Client: The target is the flagellar protein FliT from Rhodopseudomonas, or possibly one domain of it. The site is a largely helical surface, and the binder is an 85-residue minibinder.

Target sequence: MAHTLEQKIIGLLEQETALRQWLEQMRALIKDSRGVTVIAGLSPAETEEFLRLDPQIRAHRGAMSQTEFEAARERHAELKDKIDTALQDNAIESLSDWGGAAARG

Starting design: PTVEDVLREFLRELRRQVRRRARGVSPALLRRWVRFAREQYRRIVISVSHPIIDEEEKVREVERQAKVLLRWIVEAFVKLHARMQ

Folding the sequences together gives this model.
């Protein structure tokens, strides 16, 4: 199950070069506790969903009804919020490393 | 306004709030905190730039997220400073 889902995730990342590079630039691609490649803040299933939704939203003007697009944007935004929250939490946690001088001086 | 204009305002307000709320912070420590904050800002710009193509929409979203960043990062710096006291 997780292995098959990870294969889909890797395939999507290989297919979507710009999306992968964007996630890498944000340092958002990690391994979960089972070694599955995920986006920070997302489960493997949510990761696959986000990787599928993102290209659909960017190509929307020829592919979806307005209702379908709005639903996809809403779900994508929900997942993006989870990503942003996780990245913020990681930054706060790392602050002690940046604050070596601050913690001692 | 540009993304660079928003950054300048963000840093100006950041320094103002840190100096007010973390009294006695050394210039060296403030420089390190500003560097950390610039990195978080850079991540916001990267995050916004992929899904948003329209430049005006991008700047608005960066500005919105920069205000959120300002709030939590100042709180984090103030808490760290308090622990040093």
């Amino acid at each position: 199950m997780a292995h098959t889902l990870e294969q889909k995730i890797i395939g999507l990342l290989e297919q979507e070069t710009a999306l992968r590079q964007w996630l890498e630039q944000m340092r958002a691609l990690i391994k979960d506790s089972r070694g599955v490649t995920v986006i920070a803040g997302l489960s493997p299933a949510e990761t696959e969903e986000f990787l599928r939704l993102d290209p659909q939203i960017r190509a929307h003007r020829g592919a979806m009804s307005q209702t379908e697009f709005e639903a996809a944007r809403e779900r994508h935004a929900e997942l993006k919020d989870k990503i942003d929250t996780a990245l913020q939490d990681n930054a706060i946690e790392s602050l002690s490393d940046w604050g070596g001088a601050a913690a001692r001086g | 306004p540009t993304v660079e204009d928003v950054l300048r305002e963000f840093l100006r307000e950041l320094r103002r709030q840190v100096r007010r709320r973390a009294r006695g912070v050394s210039p060296a420590l403030l420089r390190r905190w500003v560097r950390f904050a610039r990195e978080q800002y850079r991540r916001i710009v990267i995050s916004v730039s992929h899904p948003i193509i329209d430049e005006e929409e991008k700047v608005r979203e960066v500005e919105r997220q920069a205000k959120v960043l300002l709030r939590w990062i100042v709180e984090a710096f103030v808490k760290l400073h308090a622990r040093m006291q």

How do they meet?

Consultant: Every structure and binding effect here is computed, not measured. Along the binder's second helix, Phe36 rests on target Ala91, Leu95 and Trp98, while binder Arg43, Ile46, Ser47 and His50 cover the region around target Trp22 and Met26. The third helix lies against target Gln88, Ile92 and Leu95. Each mutant is compared with the working design, meaning the best so far.

Client: What does Q40W do in the second helix?

Consultant: The predicted effect is strongly negative. Binder Gln40 only grazes target Ala91, and with tryptophan the complex cannot be placed reliably. There may be too little room for the large ring.

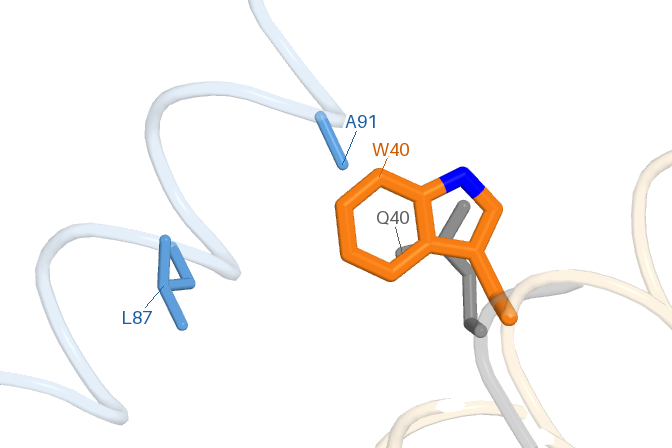
Q40W beside target Leu87 and Ala91, with the old side chain gray, the new one orange and target residues blue. Throughout, dashed lines are the polar contacts of just the one model drawn; the text counts only contacts that most of the models share.

Client: And H50F, farther along that helix?

Consultant: It is a far poorer predicted binder. Binder His50 lies against target Trp22 and Arg58 and hydrogen-bonds to Asp54 and Arg58. Phenylalanine adds contact with target Ala18 and Leu19 and a backbone bond to Arg58, but loses the side-chain bonds, and binder Pro51 leaves target Trp22. Extra nonpolar surface apparently cannot replace histidine's polar ring.

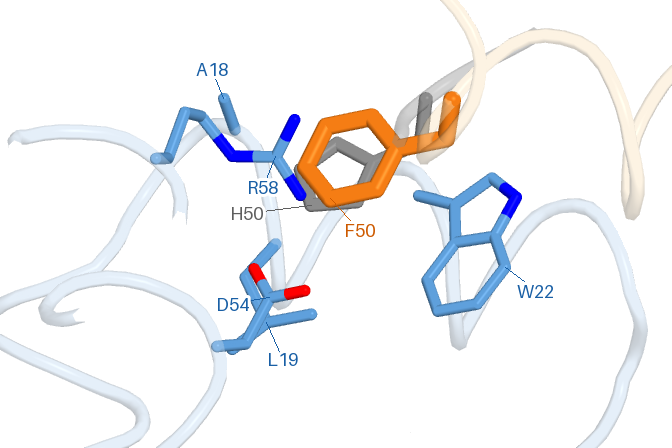
H50F among target Ala18, Leu19, Trp22, Asp54 and Arg58.

Client: Suppose it comes with an edit early in that helix, as L29M/H50F?

Consultant: This mutant is less likely to bind, by the model. Phenylalanine again forfeits the hydrogen bonds to target Asp54 and Arg58. Binder Leu29 rests on target Ala102, whereas methionine just brushes Trp98. The penalty is smaller than for H50F alone, though the contacts don't show why.

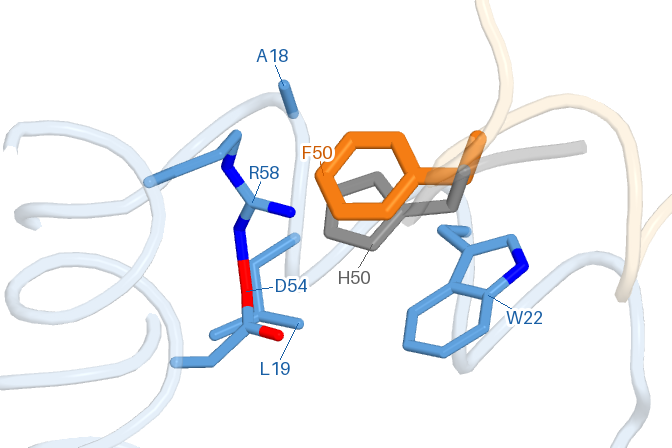
H50F in the double mutant, with target Ala18, Leu19, Trp22, Asp54 and Arg58.

Client: What about F77W/M84H in the third helix?

Consultant: The predicted effect is sharply negative, and no dependable binding arrangement emerges. In the working design, binder Phe77 sits on target Leu95, and binder Met84 skims target Ala102 and Ala103. Either the larger ring or the more polar histidine could be responsible.

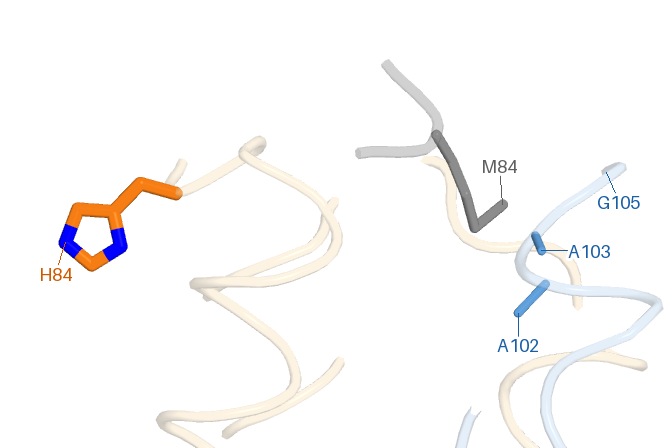
M84H near target Ala102, Ala103 and Gly105, with the mutant laid onto the earlier design's pose.

Client: How does H50M fare?

Consultant: By the model, it is much less likely to bind. Methionine still touches target Trp22 but gives up Asp54 and Arg58. Binder Ile46 gains packing against that tryptophan as binder Pro51 loses it, and binder Leu80 leaves target Leu95. The missing hydrogen bonds again seem the likely cost.

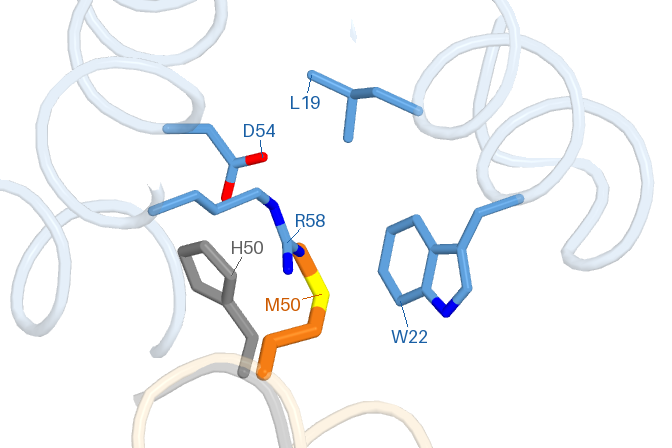
H50M with target Leu19, Trp22, Asp54 and Arg58, the old binder laid onto the new pose.

Client: And R43M/I46L, both in the second helix?

Consultant: That gives a much poorer predicted binder. Binder Arg43 spans target Met26 and Leu87, while methionine reaches only Met26. Leucine preserves isoleucine's contacts with target Trp22, Gln25 and Met26. Nearby, binder Ser47 gains target Met26 and binder Pro51 loses target Trp22. Arginine's reach may matter, but so may isoleucine's branching.

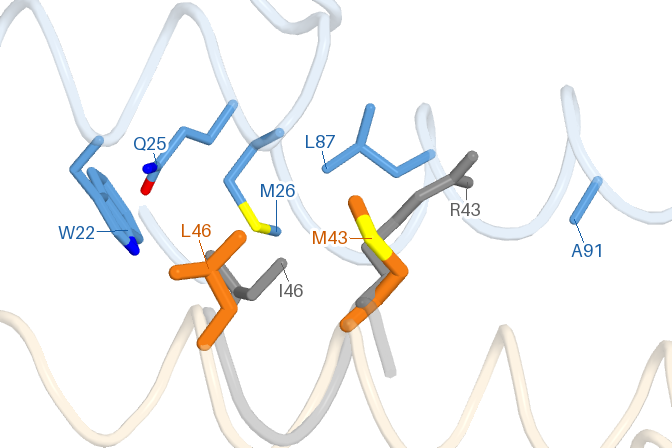
R43M/I46L against target Trp22, Gln25, Met26, Leu87 and Ala91.

Client: What happens with R42Q/F77V, across the second and third helices?

Consultant: There is a large negative predicted effect. Binder position 42 loses its faint contact with target Gln25, and valine scarcely reaches target Leu95, which phenylalanine covers. Binder Gln40 does settle onto target Ala91. Reduced hydrophobic cover is a plausible cause, though neither edit appears alone.

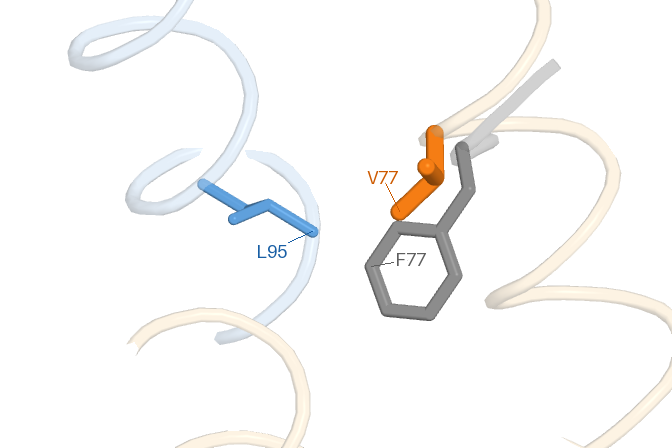
F77V beside target Leu95.

Client: And R43M/P51D, which extends into the loop after the second helix?

Consultant: It is a poorer predicted binder. Methionine again misses target Leu87. Aspartate trades proline's contact with target Trp22 for a salt bridge to Lys80, but also approaches the negatively charged Asp54. Repulsion or lost packing may outweigh the new bridge.

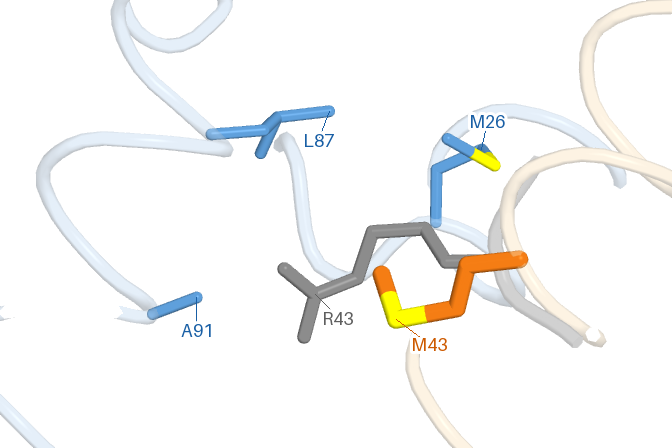
R43M with target Met26, Leu87 and Ala91.

Client: What does P51I do alone?

Consultant: It makes binding far less likely, by the model. Binder Pro51 leans on target Trp22, whereas the mutant has no trustworthy placement. Proline restricts the backbone, so it may hold the loop in a shape that isoleucine cannot maintain.

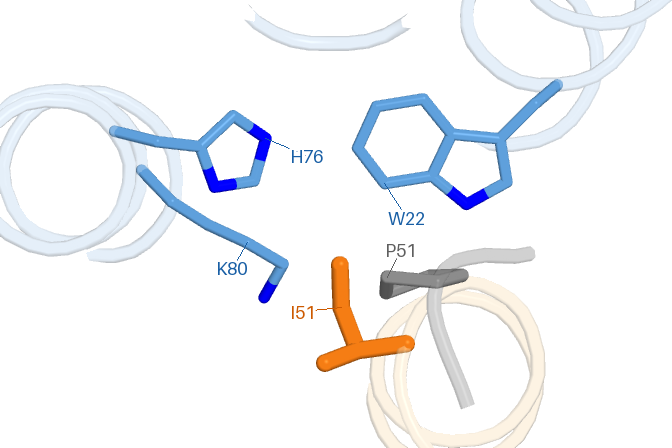
P51I near target Trp22, His76 and Lys80.

Client: How about Q65H in the third helix?

Consultant: The predicted effect is negative. Both side chains only graze target Asp84. Elsewhere, binder His50 loses its hydrogen bond to target Arg58 and binder Pro51 leaves target Trp22, so the cost may be indirect.

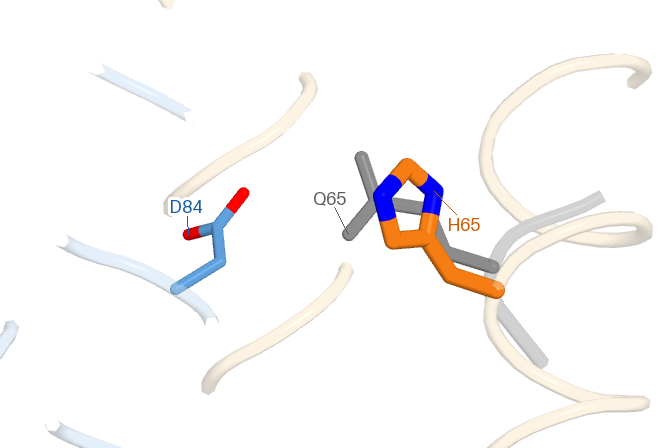
Q65H beside target Asp84.

Client: What about W33L/R35Y in the second helix?

Consultant: This is a better predicted binder, and it becomes the working design. Binder Trp33 hardly reaches target Ala102, but leucine nestles against target Trp98. Position 35 has no lasting target contact before or after, and binder Leu80 loses target Leu95. Leucine's fit against the aromatic ring is a reasonable explanation, but the credit belongs to the pair.

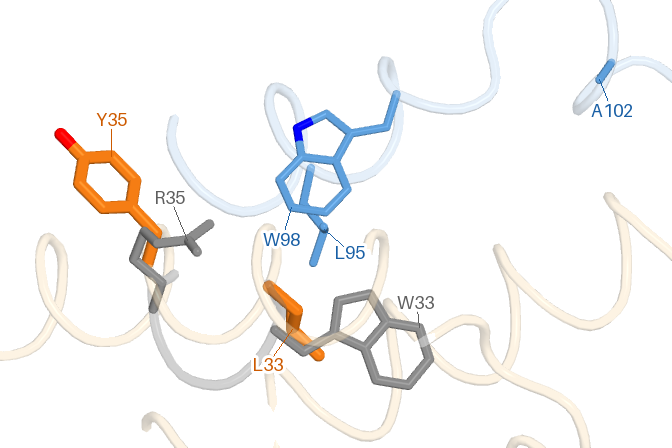
W33L/R35Y with target Leu95, Trp98 and Ala102.

Client: And Q40N/I46R in the same helix?

Consultant: The predicted effect is heavily negative. Binder Gln40 now rests on target Ala91, which the shorter asparagine barely reaches. Arginine keeps isoleucine's contacts, adding packing against target Trp22 and a hydrogen bond to Gln25. Those gains don't explain the result; shortening position 40 or placing a charge beside target Met26 may cost more.

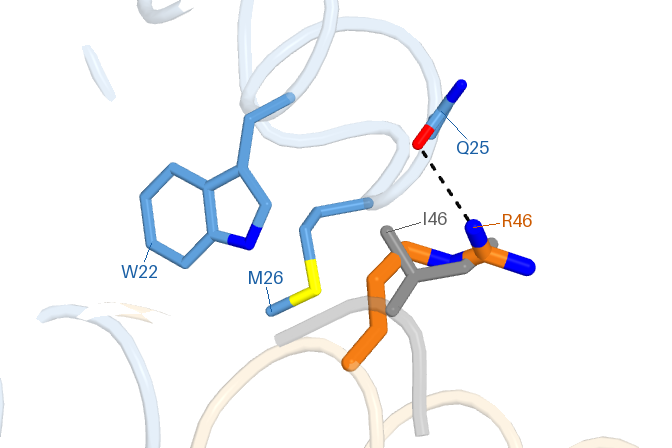
I46R against target Trp22, Gln25 and Met26.

Client: What does W72R do in the third helix?

Consultant: Its predicted effect is positive, so it joins W33L/R35Y in the working design. Just before this edit, binder Trp72 rests only on target Ile92. Arginine retains that contact, hydrogen-bonds to target Gln88 and forms a salt bridge with Asp89. Its long stem and charged tip seem suited to this border between nonpolar and acidic surface. Binder Ser47, Gln65 and Leu69 also gain contacts with target Lys80, Asp84 and Gln88, respectively.

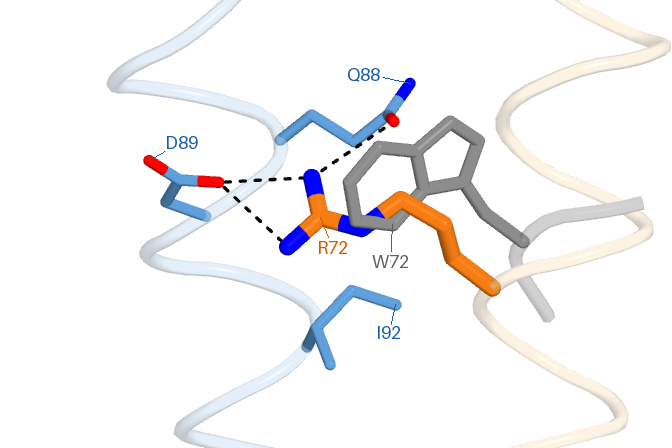
W72R with target Gln88, Asp89 and Ile92.

Client: How does H50M/R83W compare?

Consultant: It is less likely to bind, by the model. Methionine once more abandons target Asp54 and Arg58. Near the end of the third helix, binder Arg83 hydrogen-bonds to the backbone of target Ser96, while tryptophan lies on Gly99 instead. Binder Ile73 also loses target Leu95. The result fits the earlier penalty for H50M alone.

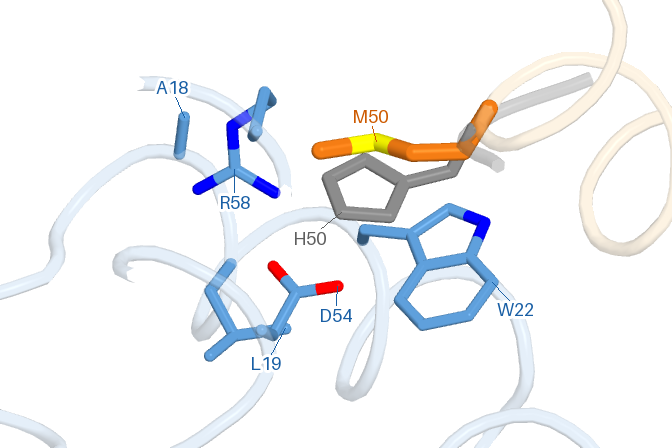
H50M among target Ala18, Leu19, Trp22, Asp54 and Arg58.

Client: And R32L, early in the second helix?

Consultant: The predicted effect is neutral, and the edit is not carried forward. Both side chains lie against target Trp98, suggesting that this contact depends on the hydrocarbon portion more than on the charge.

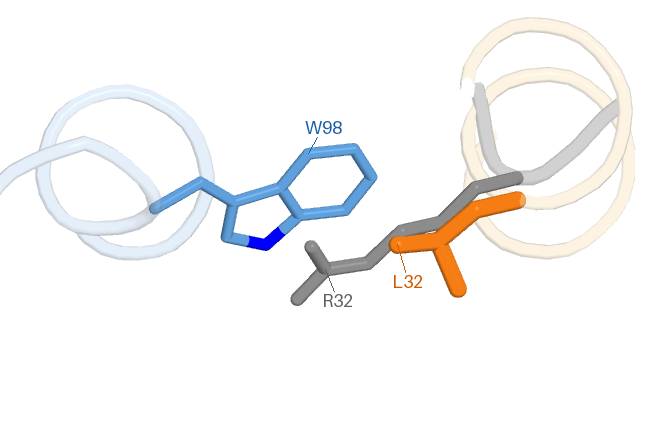
R32L beside target Trp98.

Client: What about S47V, later in that helix?

Consultant: It yields a far poorer predicted binder. The hydroxyl of binder Ser47 hydrogen-bonds to target Lys80 and Asp84. Valine keeps the backbone bond to Lys80 and touches target Met26 and Asp84, but has no hydroxyl to offer these charged neighbours, which probably accounts for the loss. Binder His50, Gln65 and Ile73 lose contacts too.

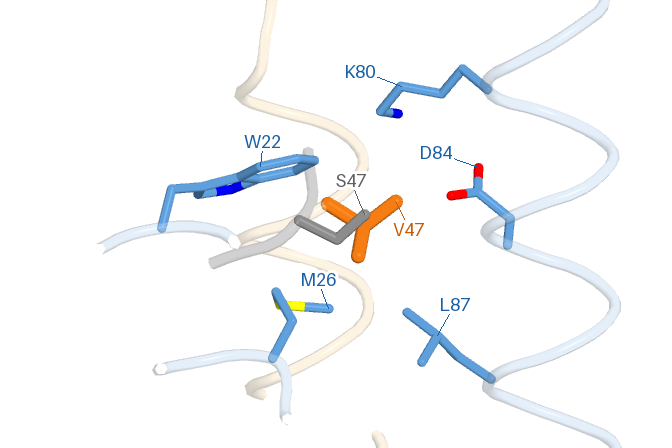
S47V among target Trp22, Met26, Lys80, Asp84 and Leu87.

Client: And S47Y/L80K, which also changes the third helix?

Consultant: Binding is much less likely, by the model. Tyrosine presses against target Met26, Lys80 and Asp84 without serine's side-chain hydrogen bonds, perhaps because its hydroxyl sits too far out. Binder position 80 exchanges packing against target Trp98 for a bond to the Ser96 backbone, which binder Arg83 loses. Either edit could contribute.

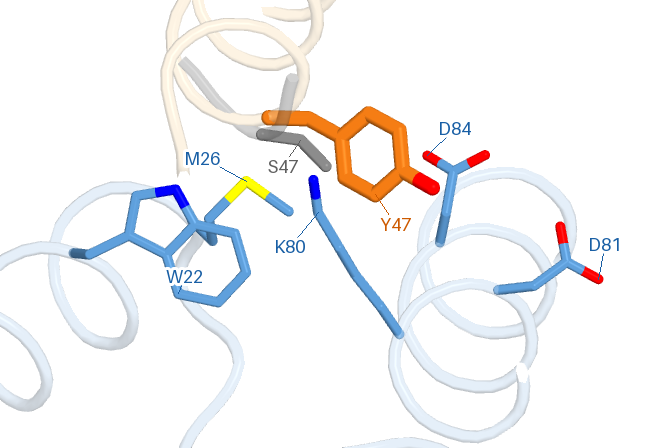
S47Y among target Trp22, Met26, Lys80, Asp81 and Asp84.

Client: What does R83L do?

Consultant: Predicted binding is essentially unchanged, so the working design keeps arginine. Leucine loses the bond to the backbone of target Ser96 and finds no stable replacement, which suggests that this peripheral bond contributes little.

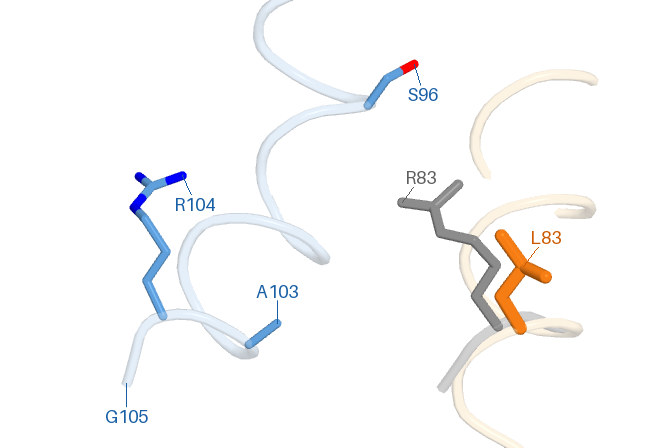
R83L near target Ser96, Ala103, Arg104 and Gly105.

Client: Which design comes out best overall?

Consultant: The one carrying W33L/R35Y/W72R. It is a far better predicted binder than the start, with a confidently modelled interface.

Final design: PTVEDVLREFLRELRRQVRRRARGVSPALLRRLVYFAREQYRRIVISVSHPIIDEEEKVREVERQAKVLLRRIVEAFVKLHARMQ

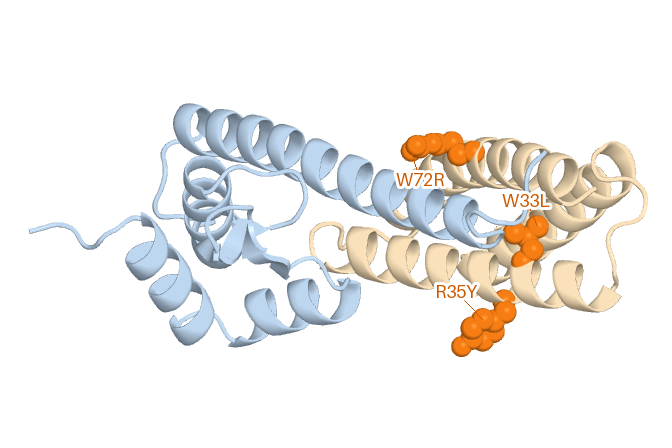
The whole final complex, with the target pale blue, the binder pale orange and the W33L/R35Y/W72R side chains as orange spheres.

Client: So what does this target want from a binder?

Consultant: The predictions favor specific polar side chains where the target is charged. That means histidine at binder position 50 for target Asp54 and Arg58, a small serine at 47 for target Lys80 and Asp84, and arginine at 72 for target Gln88 and Asp89. They also favor keeping binder Gln65 and the loop's Pro51.

Over target Ala91, Leu95 and Trp98, they favor hydrophobic cover, supplied by binder Leu29, Leu33, Phe36, Ile73 and Leu80, with Gln40 alongside. Binder Arg43 and Ile46 cover target Met26. The case for Leu33, Arg43, Ile46 and keeping Phe77 rests on paired edits, so it is less certain. Binder positions 32 and 83 both tolerate leucine.

The predictions argue against tryptophan at binder position 40, isoleucine at 51, and nonpolar or bulky replacements at 47 and 50, where added packing does not appear to repay lost hydrogen bonds.